# Shaping a minibinder against a CopG family protein

The target was a ribbon-helix-helix protein of the CopG family, from the Rhizobium/Agrobacterium group.

Target sequence: MTIELDITPDLAARIDALAARAGVSRSRIIQDALEQGHSIAWQEHFIGKVKAAIEAADRGDFASEAEIDRVLNKYRPG

Starting binder, 72 residues: MSEEKKEEFRKLLFGFASGSVSEEELREFAKENKEDSLAIIKNLVRLSENDEEDIEVVLQMYSIAMDVLKES

The site was largely helical. It combined nonpolar target residues, including Trp42, Phe46, Val50, Ile54, Ile68 and Val71, with charged ones such as Lys49, Asp61 and Arg70. The binder met it mainly through helices 1, 3 and 4 and the loop joining the last two.

All structures and outcomes here were computed predictions, not measurements of binding. Each round altered the reference, meaning the best design so far, and was judged against it.

## Round 1: Phe14Met

Phe14Met left the ranking about level and was not kept. On binder helix 1, the phenylalanine had rested against target Ala22, Ile29, Gln43 and Ile47, whereas methionine lay on Phe46 and Ile47. A flexible nonpolar chain apparently could stand in for the ring.

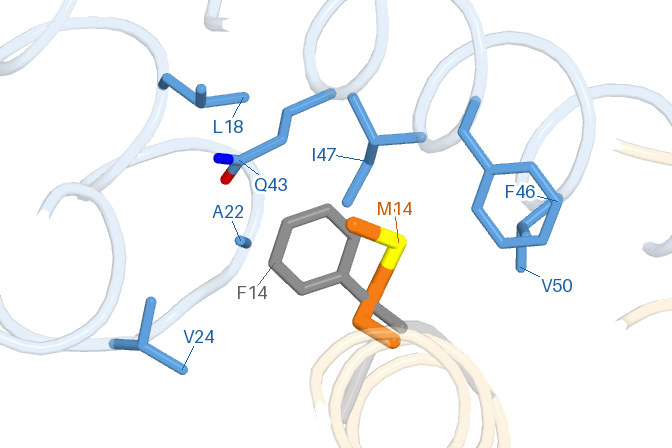
Phe14Met near target Ala22, Phe46 and Ile47, with the old side chain gray, the new one orange and target residues blue. Only one of the repeated predictions is pictured each time, with dashes for its possible hydrogen bonds; some don't hold up in repeat predictions, and the text doesn't count them.

## Round 2: Phe14Tyr + Ser18Glu

Phe14Tyr + Ser18Glu made little difference, and the reference stood. The tyrosine hydrogen-bonded to target Gln43, while the glutamate brought negative charge beside target Asp32. These effects may have cancelled, or both may have been small.

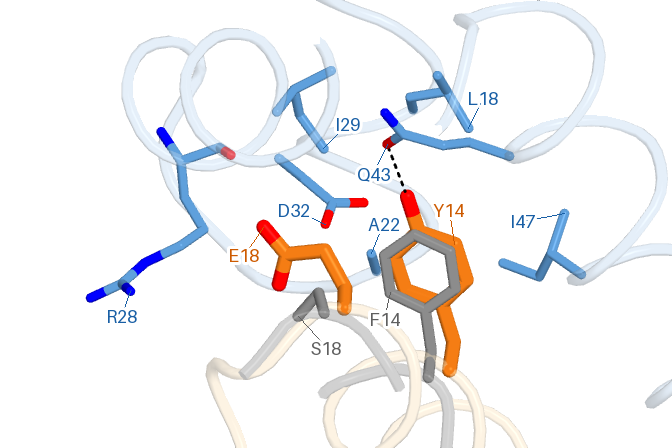
Phe14Tyr + Ser18Glu with target Asp32, Gln43 and Ile47.

## Round 3: Glu52Pro + Glu53Ser

Glu52Pro + Glu53Ser ranked higher and became the reference. In the binder loop, proline gave up most of the contact with target Tyr75, and serine replaced packing on target Trp42 with a hydrogen bond. A stiffer or less acidic loop may have helped, but neither change was tested alone.

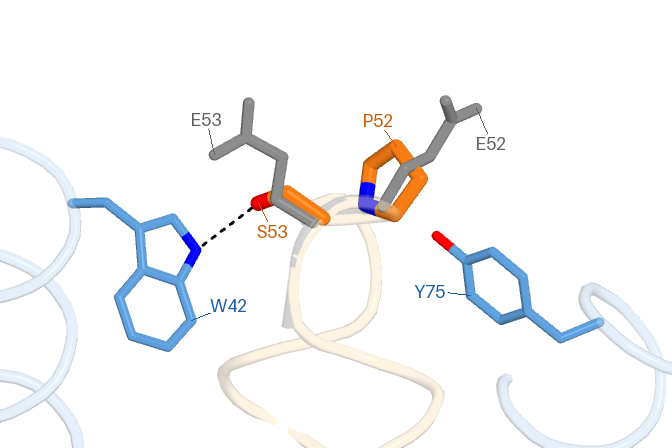
Glu52Pro + Glu53Ser beside target Trp42 and Tyr75.

## Round 4: Asp51Gln + Ile55Leu

Asp51Gln + Ile55Leu gave a predicted loss and was dropped. The loop aspartate had formed a salt bridge with target Lys49; neutral glutamine merely lay against that lysine and His45. Leucine on helix 4 reached target Val71 as well as Tyr75. The lost charge pair plausibly outweighed the added packing.

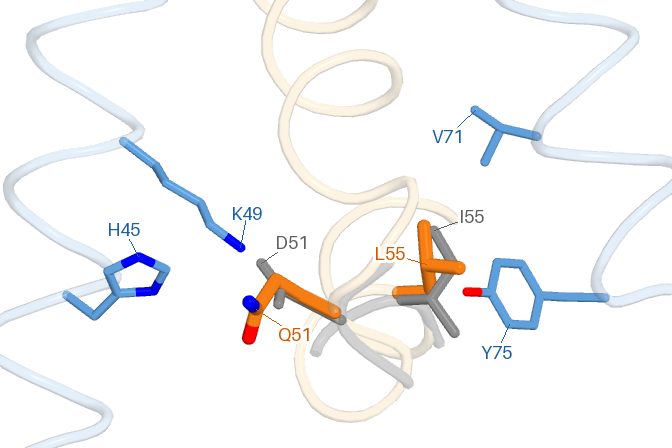
Asp51Gln + Ile55Leu with target His45, Lys49, Val71 and Tyr75.

## Round 5: Phe14Val + Met61Val

Phe14Val + Met61Val ranked alongside the reference without replacing it. Binder Val14 retained only target Ile47, and position 61 on helix 4 lost its faint contact with target Phe46. Neither position seemed to need a large side chain.

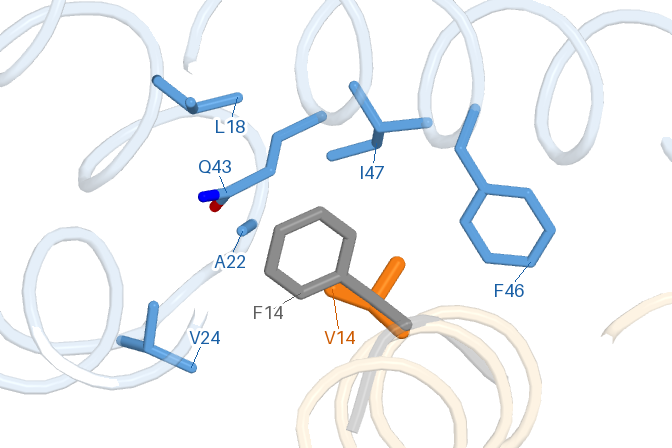
Phe14Val near target Ala22, Val24, Gln43 and Ile47.

## Round 6: Arg10Thr

Arg10Thr brought a predicted gain and was carried forward. Arginine had hydrogen-bonded to the backbone of target Arg21 and touched Ile47 and Val50; threonine met target Ala22 and Lys51. Nearby, binder Lys6 gained a salt bridge to target Glu55. The short, neutral residue may have let helix 1 settle more comfortably.

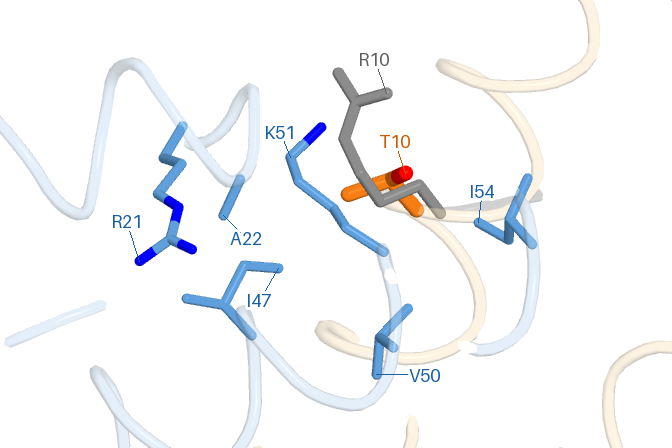
Arg10Thr among target Arg21, Ala22, Ile47, Val50 and Lys51.

## Round 7: Asp54Ser

With Asp54Ser the design ranked higher, giving a new reference. This loop position stayed against target Trp42 and Phe46, while its salt bridge to target Lys49 became a hydrogen bond. Binder Val57 also reached target Phe46. Shielding a carboxylate from water is costly, so a neutral hydroxyl probably suited these aromatic neighbors better.

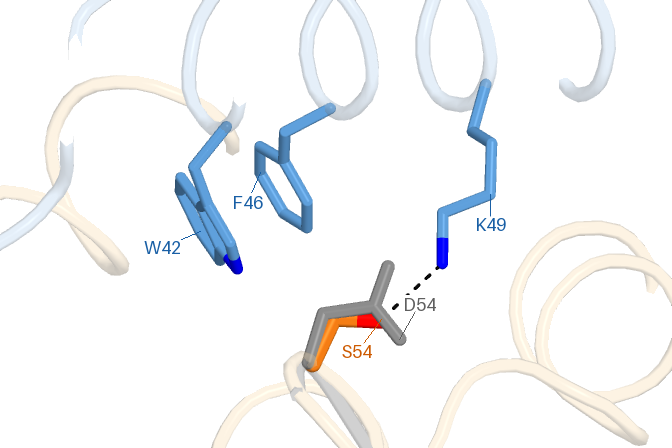
Asp54Ser beside target Trp42, Phe46 and Lys49.

## Round 8: Ala17Val + Leu47Asp

Ala17Val + Leu47Asp ranked lower and was discarded. Valine on helix 1 added contact with target Trp42. On helix 3, leucine had covered target Lys49, Ala52 and Ala53, but aspartate only grazed the lysine. Losing that nonpolar cover was the likelier cause, especially as no salt bridge replaced it.

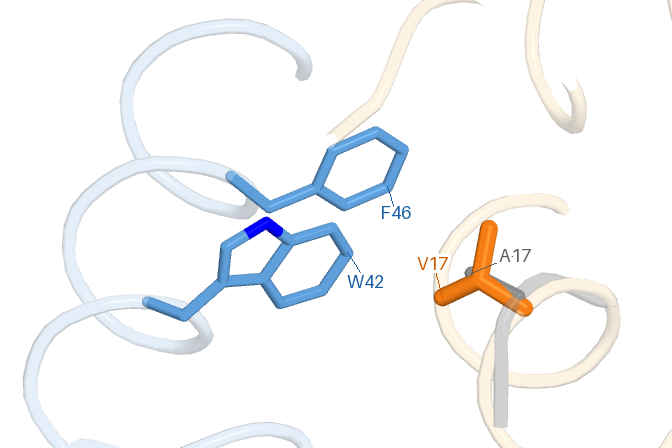
Ala17Val next to target Trp42 and Phe46.

## Round 9: Ser18Arg

Ser18Arg caused a large predicted loss and was rejected. Serine had sat against target Asp32 and made a backbone hydrogen bond to Gln36. Arginine lost that bond but formed a salt bridge with target Asp32 and touched Gln43. Binder Thr10 and Phe14 also switched partners, suggesting that the bulky residue disturbed helix 1 despite its complementary charge.

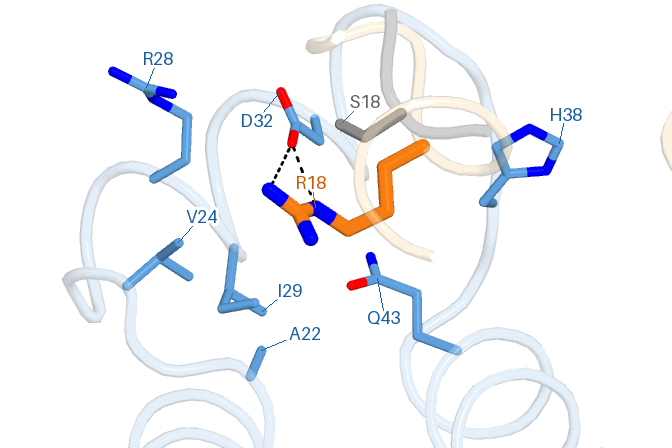
Ser18Arg with target Arg28, Asp32 and Gln43.

## Round 10: Met1Phe + Asn43Ser

Met1Phe + Asn43Ser ranked far lower, so the reference remained. The terminal phenylalanine added contact with target Ala57. On helix 3, asparagine had hydrogen-bonded to the backbone of target Ala53, Asp61 and Ala63, while serine only touched Ala53. An amide can donate and accept several bonds at once, and losing this network probably drove the result, though the pairing left that unproven.

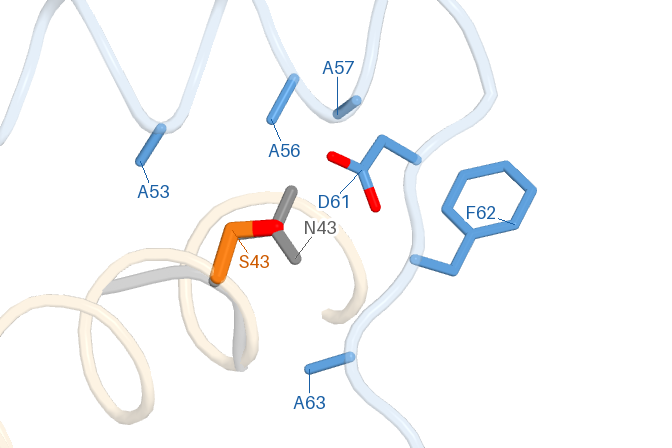
Asn43Ser near target Ala53, Asp61 and Ala63.

## Round 11: Lys42Arg

Lys42Arg was roughly neutral and was not adopted. Both residues, on helix 3, paired with target Glu65 and leaned on Ile68. Arginine added a hydrogen bond to the backbone of target Ala63, with no evident benefit.

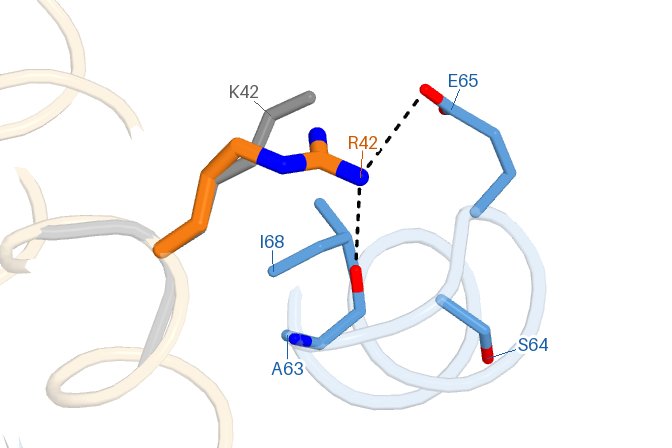
Lys42Arg beside target Ala63, Glu65 and Ile68.

## Round 12: Ser53Asp

The ranking hardly moved with Ser53Asp, and serine stayed. The binder loop kept its backbone hydrogen bond to target Trp42 but lost the side-chain bond, which therefore appeared dispensable.

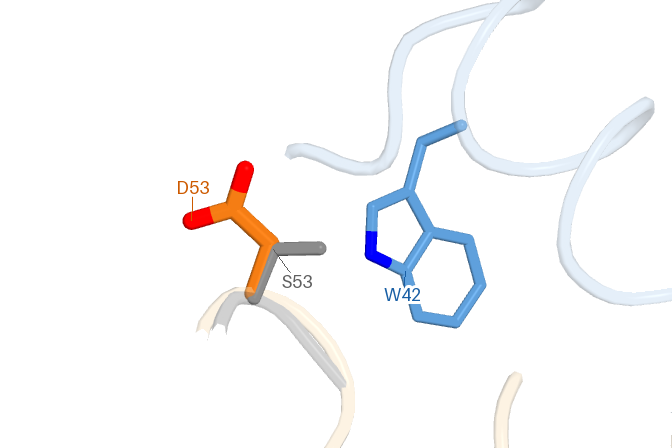
Ser53Asp next to target Trp42.

## Round 13: Phe9Leu + Ser53Lys

A predicted loss followed Phe9Leu + Ser53Lys, and neither was kept. On helix 1, leucine surrendered most of the ring's contact with target Ile54. Lysine lay against target Trp42, keeping only the backbone hydrogen bond, while binder Ser54 lost touch with that tryptophan. Either thinner packing or a shifted loop could have been responsible.

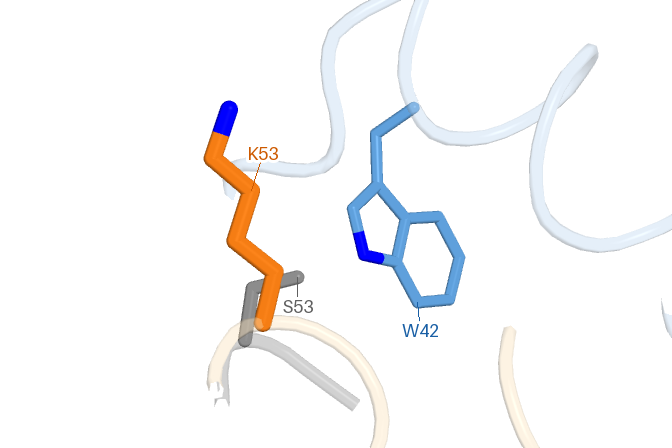
Ser53Lys beside target Trp42.

## Round 14: Lys11Arg + Gly19Lys

Lys11Arg + Gly19Lys ranked higher and took over as the reference. Arginine touched target Gly23, as lysine had. In the loop after helix 1, the new lysine rested on target Gln36, which glycine had scarcely reached. That packing may have helped, but the changes were not separated, and other helix 1 contacts shifted too.

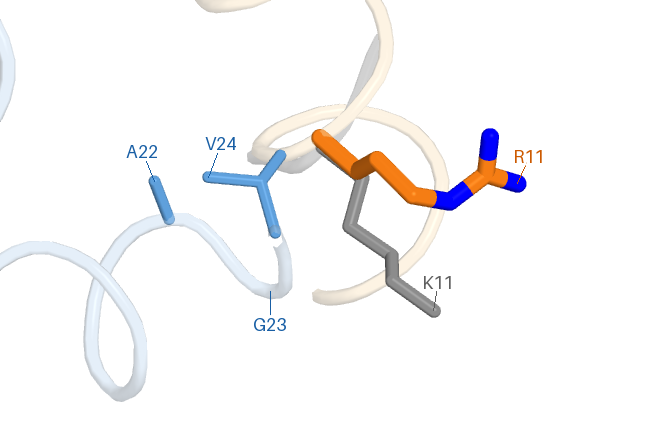
Lys11Arg near target Ala22, Gly23 and Val24.

## Round 15: Asp51His + Ile55Tyr

Asp51His + Ile55Tyr produced a large predicted loss and was set aside. Histidine hydrogen-bonded to target His45 and Lys49 but lacked aspartate's salt bridge. Tyrosine added contact with target Val71, while binder Tyr62 came away from target Ile68 and Leu72. Crowding along helix 4 may have compounded the missing charge.

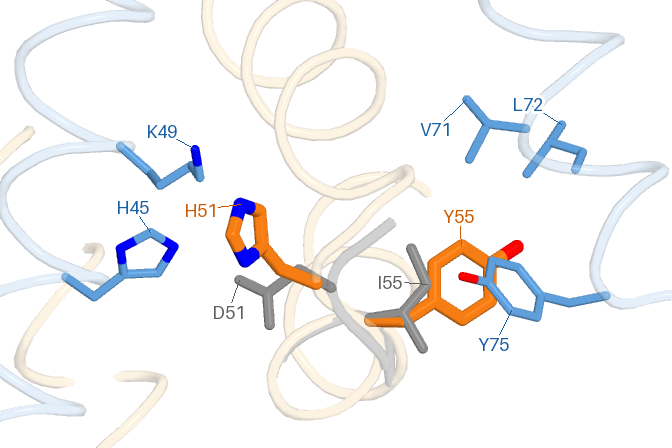
Asp51His + Ile55Tyr with target His45, Lys49, Val71 and Tyr75.

## Round 16: Ser53Pro + Lys70Arg

Ser53Pro + Lys70Arg ranked about the same and was not retained. Proline only brushed target Trp42, again suggesting that serine's hydrogen bond mattered little. Binder position 70, on helix 4, had no lasting target contact with either side chain.

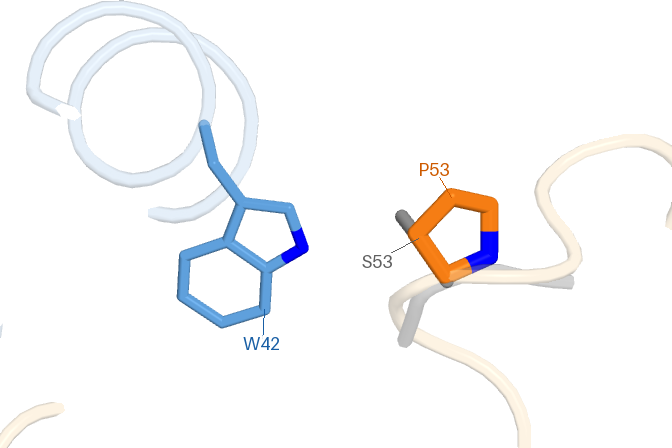
Ser53Pro next to target Trp42.

## Round 17: Ser48Thr + Val58Ile

Ser48Thr + Val58Ile yielded no clear predicted gain or loss, leaving the reference in place. On helix 3, threonine traded a hydrogen bond with target Lys49 for packing. On helix 4, isoleucine met target Phe46 more fully than valine. These conservative changes may have been minor or offset each other.

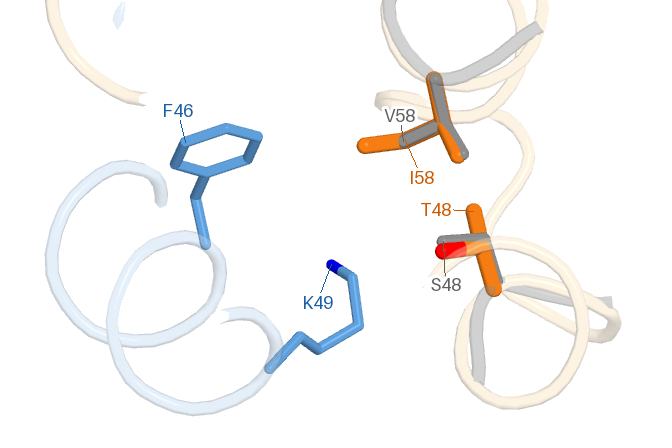
Ser48Thr + Val58Ile with target Phe46 and Lys49.

## Round 18: Asp51Ile + Tyr62Lys

Asp51Ile + Tyr62Lys ranked lower and was dropped. Isoleucine touched target His45 and Lys49 without aspartate's hydrogen bond or salt bridge. On helix 4, lysine lost most of tyrosine's packing against target Ile68 and Leu72. Either loss could have explained the result.

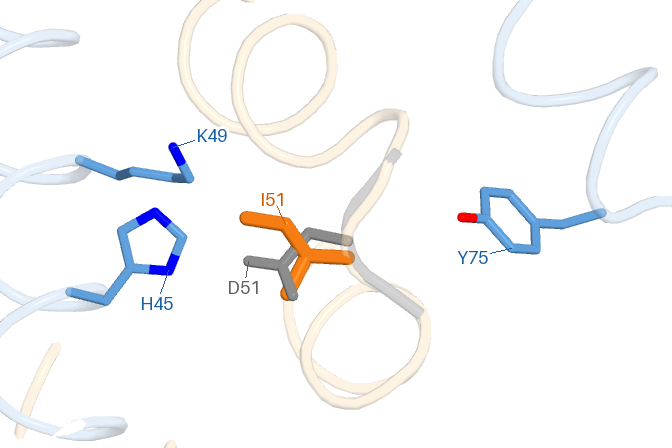
Asp51Ile near target His45, Lys49 and Tyr75.

## What the target wants from a binder

The best design came from round 14 and ranked far higher than the start. It carried Arg10Thr + Lys11Arg + Gly19Lys + Glu52Pro + Glu53Ser + Asp54Ser.

Final binder: MSEEKKEEFTRLLFGFASKSVSEEELREFAKENKEDSLAIIKNLVRLSENDPSSIEVVLQMYSIAMDVLKES

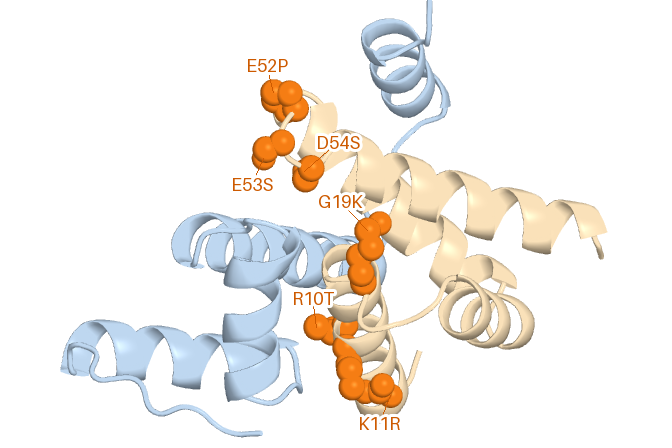
The final complex, with the target pale blue, the binder pale orange and side chains that differ from the start as orange spheres.

The predictions favored an interface built around binder helix 3, with the Asn43 amide bonding to target backbone and nonpolar Leu47 covering target Ala52 and Ala53. They also favored an acidic residue at binder position 51, facing target Lys49, and aromatic packing from binder Phe9 and Tyr62. All of these preferences were inferred from paired changes. Binder Arg46 and Glu49 supplied further salt bridges but were never varied.

The clearest predicted gains came from small, neutral polar side chains: threonine at binder position 10 and serine at 54. Position 14 tolerated varied hydrophobic residues, and position 53 did not seem to need its side-chain hydrogen bond. The predictions argued against arginine at binder position 18 and, less directly, against bulk at 55, charge at 47, a shorter residue at 43 or loss of the negative charge at 51.